# A minibinder against a Bacteroidota acyltransferase

The starting design is a 66-residue minibinder modelled against the N-terminal region of an acyltransferase from Bacteroidota, whose sequence here may represent a single domain. All structures and effects on binding described below come from computation, and none has been measured.

Target sequence: MITVKYPEKSKIDIGNDCLIYGNISTETATAKISIGNNVFIGNSTIFATVEIIVEDDVLISSDCLIQDSDNHNLSRKIRKKDCADWKERGIQQWEYVQCKPIKICKGSWIGAKCIILKGVTIGEGAIVGAGSVVTKNVDPYTIVAGNPAKFIKNALP

Starting design: GKEVVDNIFPKEHLNNYLAALLKAGLGKLQMILHVSKEGKAKARYEVSKKEARRLRKMYKRFLKSQ

Modelled complex:
């Protein structure tokens, strides 16, 4: 399923030689999703509020969640309105939500059931072990795993 | 039963195609997207006969608008 809430404004660009099973969504008028060449995306969710970039030769396994926002404000007082706003108007007040772009660099491999949080860069050729929650940047050609994901060892080039 | 529908277009038209899906009320359909080495996008659906007819109608209008 590919969803564009503002089809005349937000943009999904996909390169050549790609196969995509996943759920890909732009949620705001300014959101961008860019997917390079030779990319495989299993049945995963890419939820862009600002910008998510997937470079060439990336492999994203199934059941991942990749989203560039907190979805809600960290203050209880602010976020307590969100359920009512969604039920009544089908909208999110993105101005009160922290959003930061995500970049998944070329040749990296995201294992099944991973969560990639806002503002994270996954370095070139990096591997994210299955079931990981990535809260910080991952160095190129490294393997990380766990919740929160931490360095395990160097990956082979 | 279910039918397979393959809608084929240049990848540069993807956003216009997605807009057409949304306008036709088909934005919830499960799509598998394949983009060839030559840049031809193929949106594949496994859908009911009713949904297949709606997809073919939407696609015909999409082609005319390109």
């Amino acid at each position: 399923m590919i969803t564009v809430k503002y089809p005349e404004k937000s943009k999904i660009d996909i390169g050549n030689d790609c196969l995509i099973y996943g759920n890909i969504s732009t949620e705001t008028a300014t959101a961008k999703i860019s997917i390079g060449n030779n990319v495989f995306i299993g049945n995963s969710t890419i939820f862009a509020t600002v910008e998510i970039i997937v470079e060439d030769d990336v492999l994203i396994s199934s059941d991942c969640l990749i989203q560039d926002s907190d979805n809600h404000n960290l203050s209880r007082k602010i976020r307590k309105k969100d359920c009512a706003d969604w039920k009544e108007r089908g909208i999110q007040q993105w101005e009160y939500v922290q959003c930061k772009p995500i970049k998944i660099c070329k040749g990296s491999w995201i294992g099944a059931k991973c969560i990639i949080l806002k503002g994270v860069t996954i370095g070139e050729g990096a591997i994210v072990g299955a079931g990981s929650v990535v809260t910080k940047n991952v160095d190129p050609y490294t393997i990380v795993a766990g919740n929160p994901a931490k360095f395990i060892k160097n990956a082979l080039p | 039963g279910k039918e397979v529908v393959d809608n084929i277009f240049p990848k540069e038209h993807l956003n216009n195609y997605l807009a057409a899906l949304l306008k036709a009320g088909l934005g919830k359909l499960q799509m598998i997207l394949h983009v060839s080495k030559e840049g031809k996008a193929k949106a594949r659906y496994e859908v009911s006969k009713k949904e297949a007819r709606r997809l073919r109608k939407m696609y015909k209008r999409f082609l005319k608008s390109q």

The binder sits on the target mainly through a helix and a strand. From its first helix, L14, L18, A19 and L22 rest on a nonpolar patch formed by target I2, V4, P7 and I14, while N15 hydrogen-bonds to the backbone of target I12. Its second strand pairs with the target's sheet, with binder L33, V35 and S36 making backbone hydrogen bonds to target I20, C18 and D17. Two binder loop lysines, K11 and K37, reach the target's turn around N16.

## L to F at position 14

Binder L14, in the first helix, packs against target I14. Changing it to phenylalanine is computed to be strongly unfavorable, and the mutant has no reliable docked position. Both side chains are hydrophobic, so shape is the likely problem: a rigid ring may not fit where leucine does. Leucine stays.

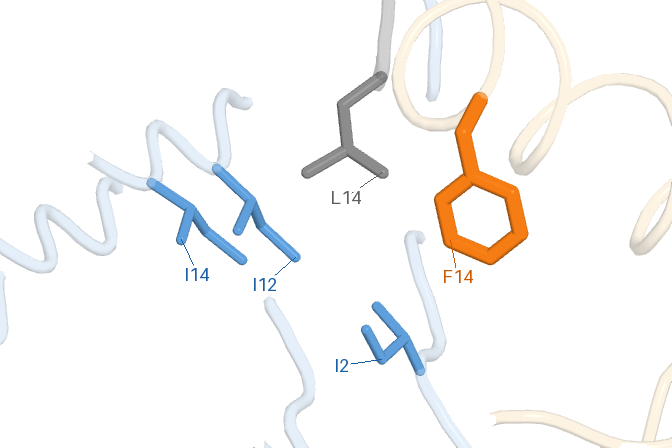
L to F at binder position 14, overlaid on the earlier pose near target I2, I12 and I14, with the old side chain gray, the new one orange and target residues blue. Dashes in these pictures mark polar contacts in a single prediction; a bond that most other predictions lack is treated as absent in the text.

## L to F at position 29

Binder L29 lies in the loop leading to the second strand and only grazes target M1. With phenylalanine here, the mutant ranks higher and becomes the best design so far.

The ring is just as marginal a contact for M1. Elsewhere, binder V35 gains packing on target I14, and binder K11 loses its hydrogen bond to that residue's backbone. The contacts do not clearly explain the gain, which may come indirectly from how the loop settles.

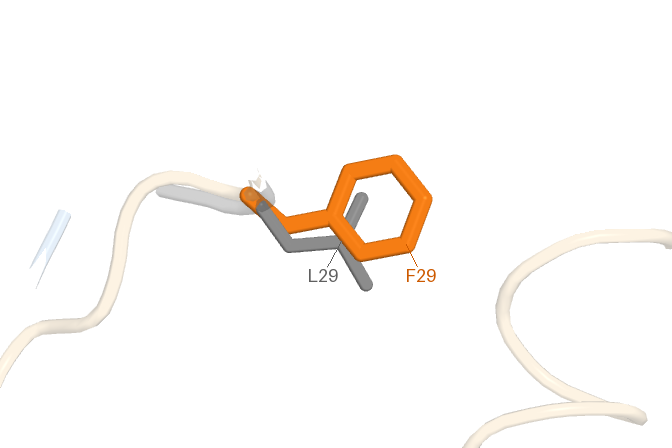
L to F at binder position 29, with no target residue close enough to be drawn.

## G to L at position 27

In the same loop, binder G27 makes only slight contact with target M1 and T3. Leucine is expected to reduce affinity sharply, leaving no dependable model of the complex. A branched, greasy side chain may be poorly suited to this edge of the interface, or it may alter the loop's shape. The change is dropped.

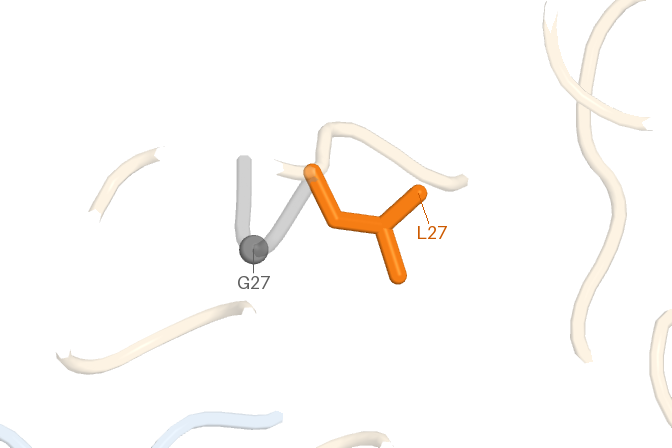
G to L at binder position 27, overlaid on the earlier pose, with no target residue close enough to be drawn.

## G to D at position 27

This mutant puts aspartate in place of the same glycine, which brushes target M1 and T3. The change is predicted to stabilize the complex and joins F29 in the best design so far.

Binder D27 makes a backbone hydrogen bond to target T3, its neighbor K28 now packs on target M1, and binder K11 recovers its bond to target I14. Given the result with leucine, the position seems to suit a polar side chain, which can stay hydrated while the loop lies against the target's first strand.

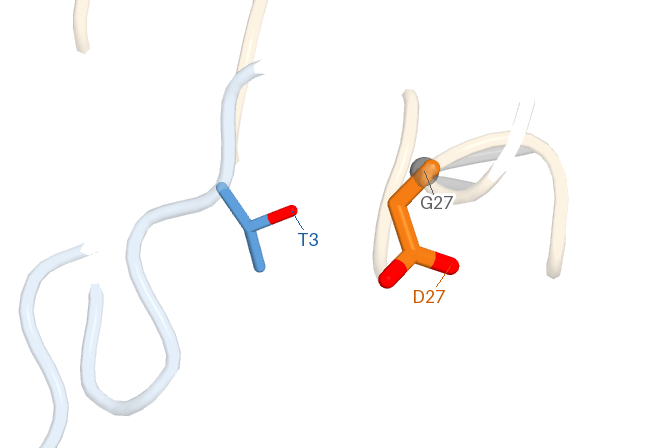
G to D at binder position 27, beside target T3.

## N to W at position 15

From the first helix, binder N15 packs on target K11 and hydrogen-bonds to the backbone of target I12. The tryptophan mutant ranks far lower and is set aside.

The indole spreads across target V4, P7, E8, S10 and K11 and bonds to the backbone of P7, but the bond to I12 is gone. Binder K11 and D27 also lose their hydrogen bonds, and binder K28 leaves target M1. The large ring probably shifts the binder, gaining local contact at the expense of the wider fit.

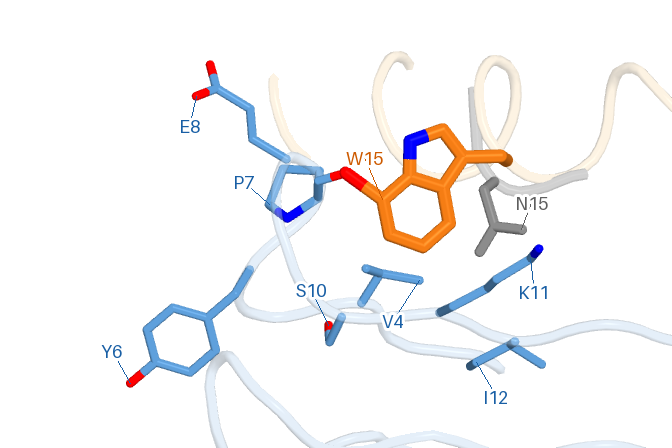
N to W at binder position 15, with target V4, Y6, P7, E8, S10, K11 and I12.

## L to F at position 33

Binder L33, on the pairing strand, packs on target I2 and I20 and shares backbone hydrogen bonding with I20. Phenylalanine leaves the ranking essentially unchanged, so leucine is retained.

The ring preserves these interactions and also reaches target I14. Binder L14 picks up target I12, and binder V35 trades target I14 for N16, while binder K11 and Q30 lose hydrogen bonds to the backbones of target I14 and Y21. The site appears to accept a larger hydrophobe, with gains and losses roughly cancelling.

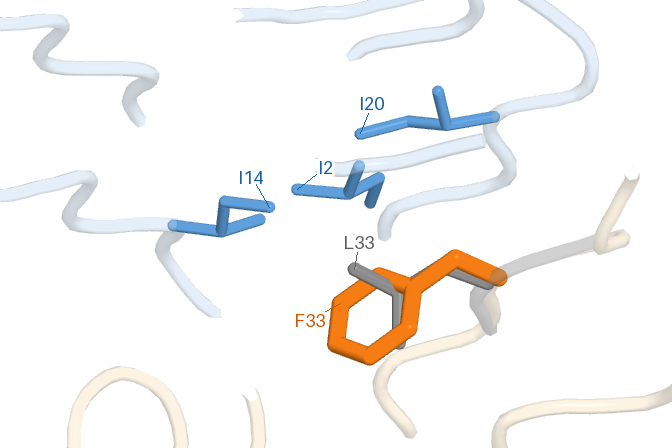
L to F at binder position 33, with target I2, I14 and I20.

## K to F at position 11

The binder's K11 lies along target G15 and N16 and hydrogen-bonds to the backbone of target I14. Phenylalanine is expected to hurt badly: the mutant cannot be placed on the target with confidence, and lysine stays.

An aromatic ring is probably a poor match for the exposed polar backbone of this turn. The lost bond is unlikely to be the whole reason, since the mutants carrying F29 and F33 lacked it without a penalty.

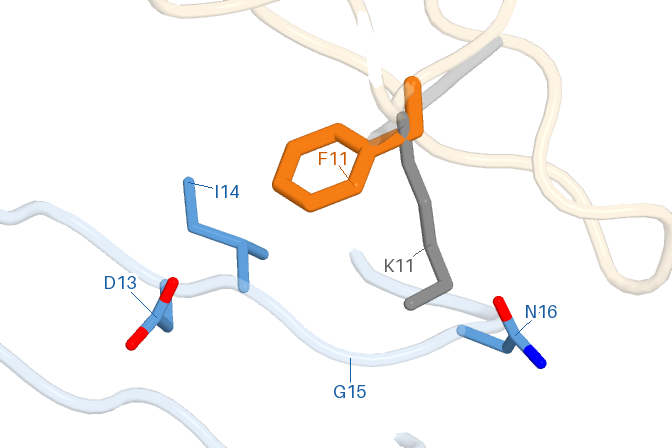
K to F at binder position 11, with target D13, I14, G15 and N16.

## K to Q at position 28

Binder K28 rests against target M1. Swapping it for glutamine is computed to be about neutral and is not carried forward. Glutamine only skims M1, which suggests that neither this packing nor the positive charge contributes much.

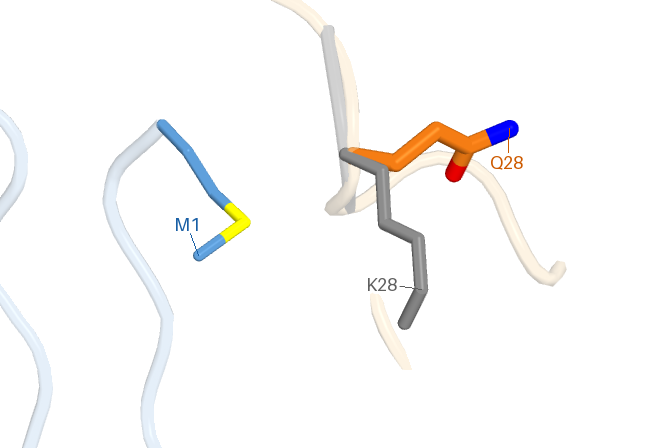
K to Q at binder position 28, beside target M1.

## M to P at position 31

Just before the pairing strand, binder M31 packs on target I2. The proline mutant ranks about level with the best design so far, which keeps methionine.

Proline still packs on I2. Binder Q30 gains contact with target M1 and a hydrogen bond to target N43, and binder L14 reaches target I12, while binder D27 and K28 let go of target T3 and M1. The loop seems able to accommodate proline's restricted backbone by exchanging one set of contacts for another.

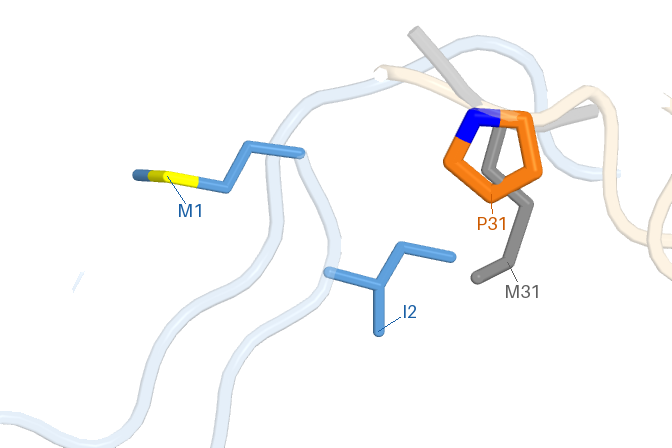
M to P at binder position 31, with target M1 and I2.

## K to R at position 28

Arginine preserves the charge of binder K28, the loop residue lying on target M1. No appreciable effect on affinity is predicted, and lysine remains. Like glutamine, arginine makes only glancing contact with M1, consistent with a peripheral position that accepts various long polar side chains.

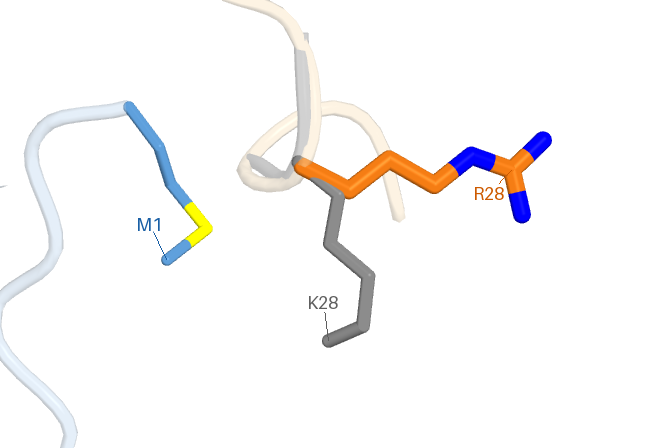
K to R at binder position 28, beside target M1.

## N to Y at position 15

Tyrosine replaces binder N15, the helix residue that touches target K11 and bonds to the backbone of target I12. The change is predicted to destabilize the complex severely and is discarded.

Tyrosine packs on target V4, P7, S10 and K11 and finds backbone hydrogen bonds along the stretch from Y6 to S10. Yet the I12 bond disappears, as do the contacts of binder D27 with target T3 and binder V35 with target I14. As with tryptophan, the new interactions apparently cannot make up for a disturbed fit.

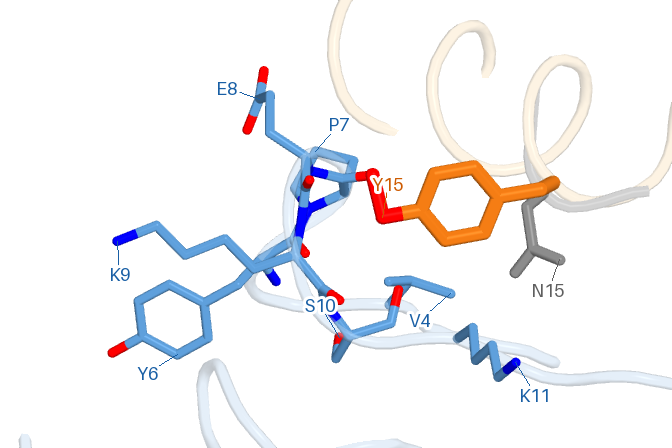
N to Y at binder position 15, with target V4, Y6, P7, E8, K9, S10 and K11.

## N to F at position 15

Here binder N15, with its contacts to target K11 and I12, gives way to a ring with no polar group. This mutant ranks much lower, so asparagine is kept.

Phenylalanine packs only on target P7, which binder A19 no longer touches, and binder D27 and K28 lose their target contacts. Every aromatic tried here forfeits the I12 bond and disturbs the distant loop, whether or not it forms hydrogen bonds of its own. The likely requirement is a compact side chain able to bond to that backbone.

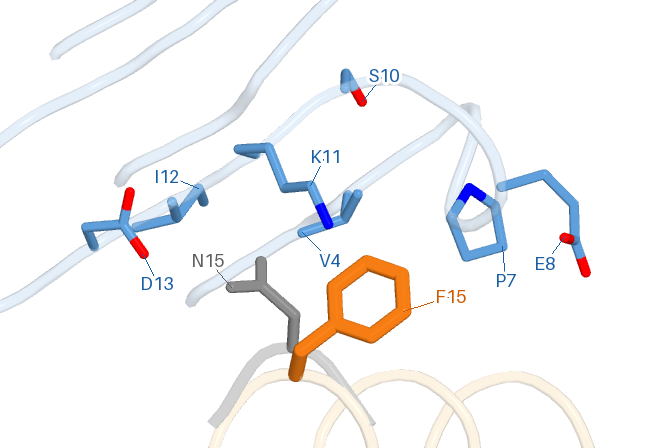
N to F at binder position 15, with target V4, P7, E8, S10, K11, I12 and D13.

## L to K at position 33

Lysine takes the place of binder L33, which packs on target I2 and I20 from the paired strand. A large drop in affinity is expected, and no trustworthy binding arrangement emerges. Since phenylalanine is tolerated, the probable cause is the cost of putting a charge among the target's isoleucines. Leucine is retained.

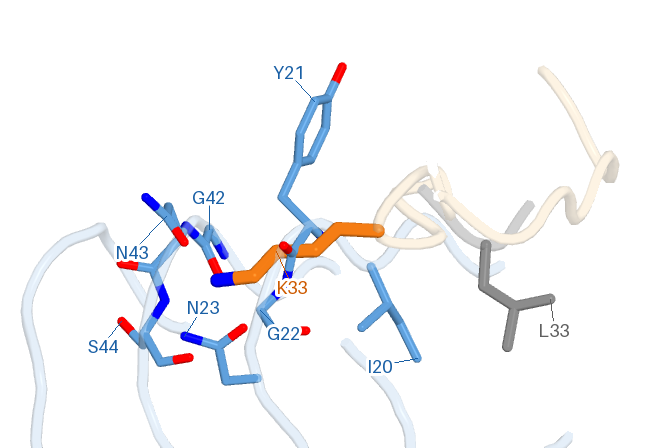
L to K at binder position 33, overlaid on the earlier pose near target I20, Y21, N23 and N43.

## K to I at position 37

Just past the pairing strand, binder K37 packs on target D17 and makes a backbone hydrogen bond to target N16. Isoleucine is computed to be highly unfavorable, with the binder's placement left uncertain, and is not adopted. It removes a positive charge beside an aspartate, and its branching near the backbone may also strain the loop. This mutant cannot separate the two explanations.

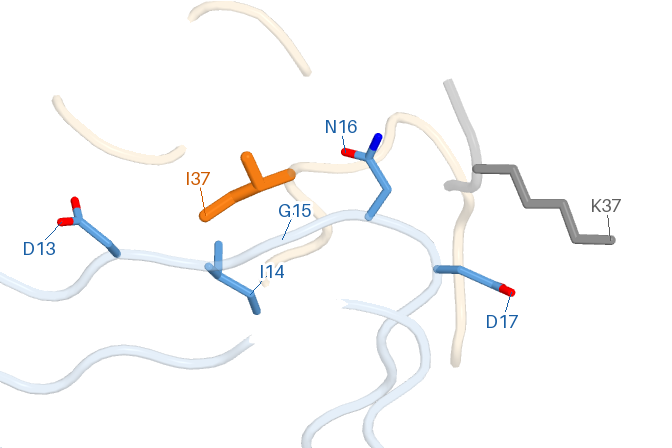
K to I at binder position 37, overlaid on the earlier pose near target D13, I14, G15, N16 and D17.

## D to E at position 27

Binder D27 makes a backbone hydrogen bond to target T3, and glutamate lengthens its side chain by one carbon. The mutant ranks about the same, and aspartate stays.

Glutamate only lightly touches target M1, I2 and T3, and binder K28 stops packing on M1. Those lost interactions therefore seem dispensable. Across the changes at this position, acidic or polar character explains the results better than any particular contact.

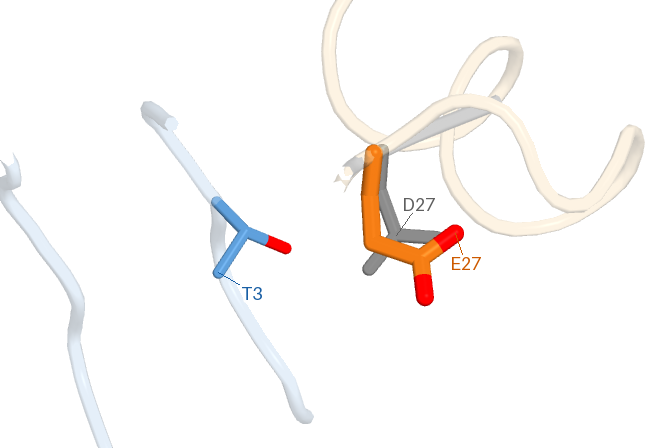
D to E at binder position 27, beside target T3.

## L to K at position 18

Binder L18 points from the first helix onto target I2 and V4. Lysine is predicted to destabilize the complex greatly, and the mutant yields no credible bound structure. Its charged tip would probably be shielded from water among nonpolar residues, with nothing to pair with. The change is dropped.

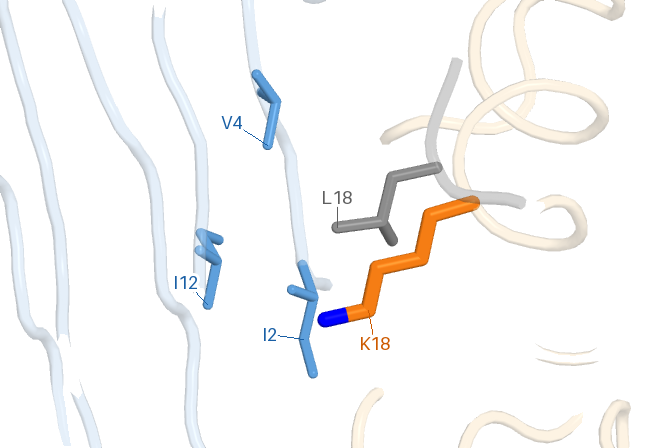
L to K at binder position 18, overlaid on the earlier pose near target I2, V4 and I12.

## The final design

The best design overall carries L to F at position 29 and G to D at position 27. It ranks far higher than the starting design, and its interface is predicted with confidence. Both changes lie in the loop between the helix and the pairing strand, and the original contacts are all preserved.

Final design: GKEVVDNIFPKEHLNNYLAALLKAGLDKFQMILHVSKEGKAKARYEVSKKEARRLRKMYKRFLKSQ

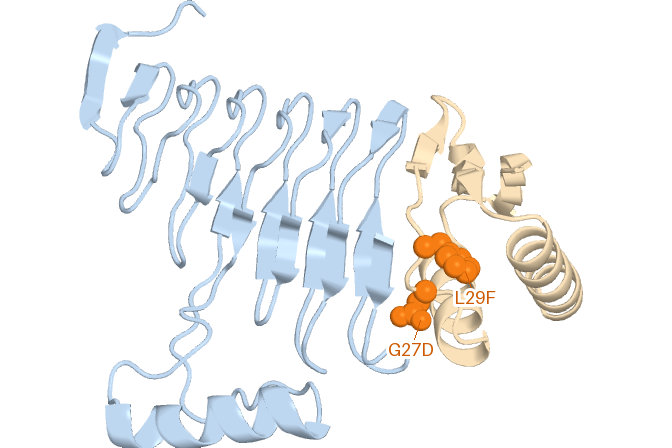
The whole final complex, with the target pale blue, the binder pale orange and the side chains that differ from the start as orange spheres.

## What this target wants

The predictions favor a binder that pairs a strand with target D17 to I20 and covers target I2, V4, I14 and I20 with hydrophobic side chains. Leucine suits binder positions 14, 18 and 33. Phenylalanine is tolerated at 33 but strongly disfavored at 14, and lysine is best avoided at 18 and 33.

Around that core, they favor polar residues facing the target's backbone and turn: asparagine at binder position 15 for target I12, and lysines at 11 and 37 for the stretch from target I14 to D17. Aromatics at 11 or 15 and isoleucine at 37 are all expected to hurt greatly, even where they add contacts.

The binder loop beside the target's N-terminus offers the most latitude. There the predictions favor phenylalanine at 29 and an acidic residue at 27, where leucine should be avoided. Position 28 accepts lysine, glutamine or arginine, and position 31 accepts methionine or proline.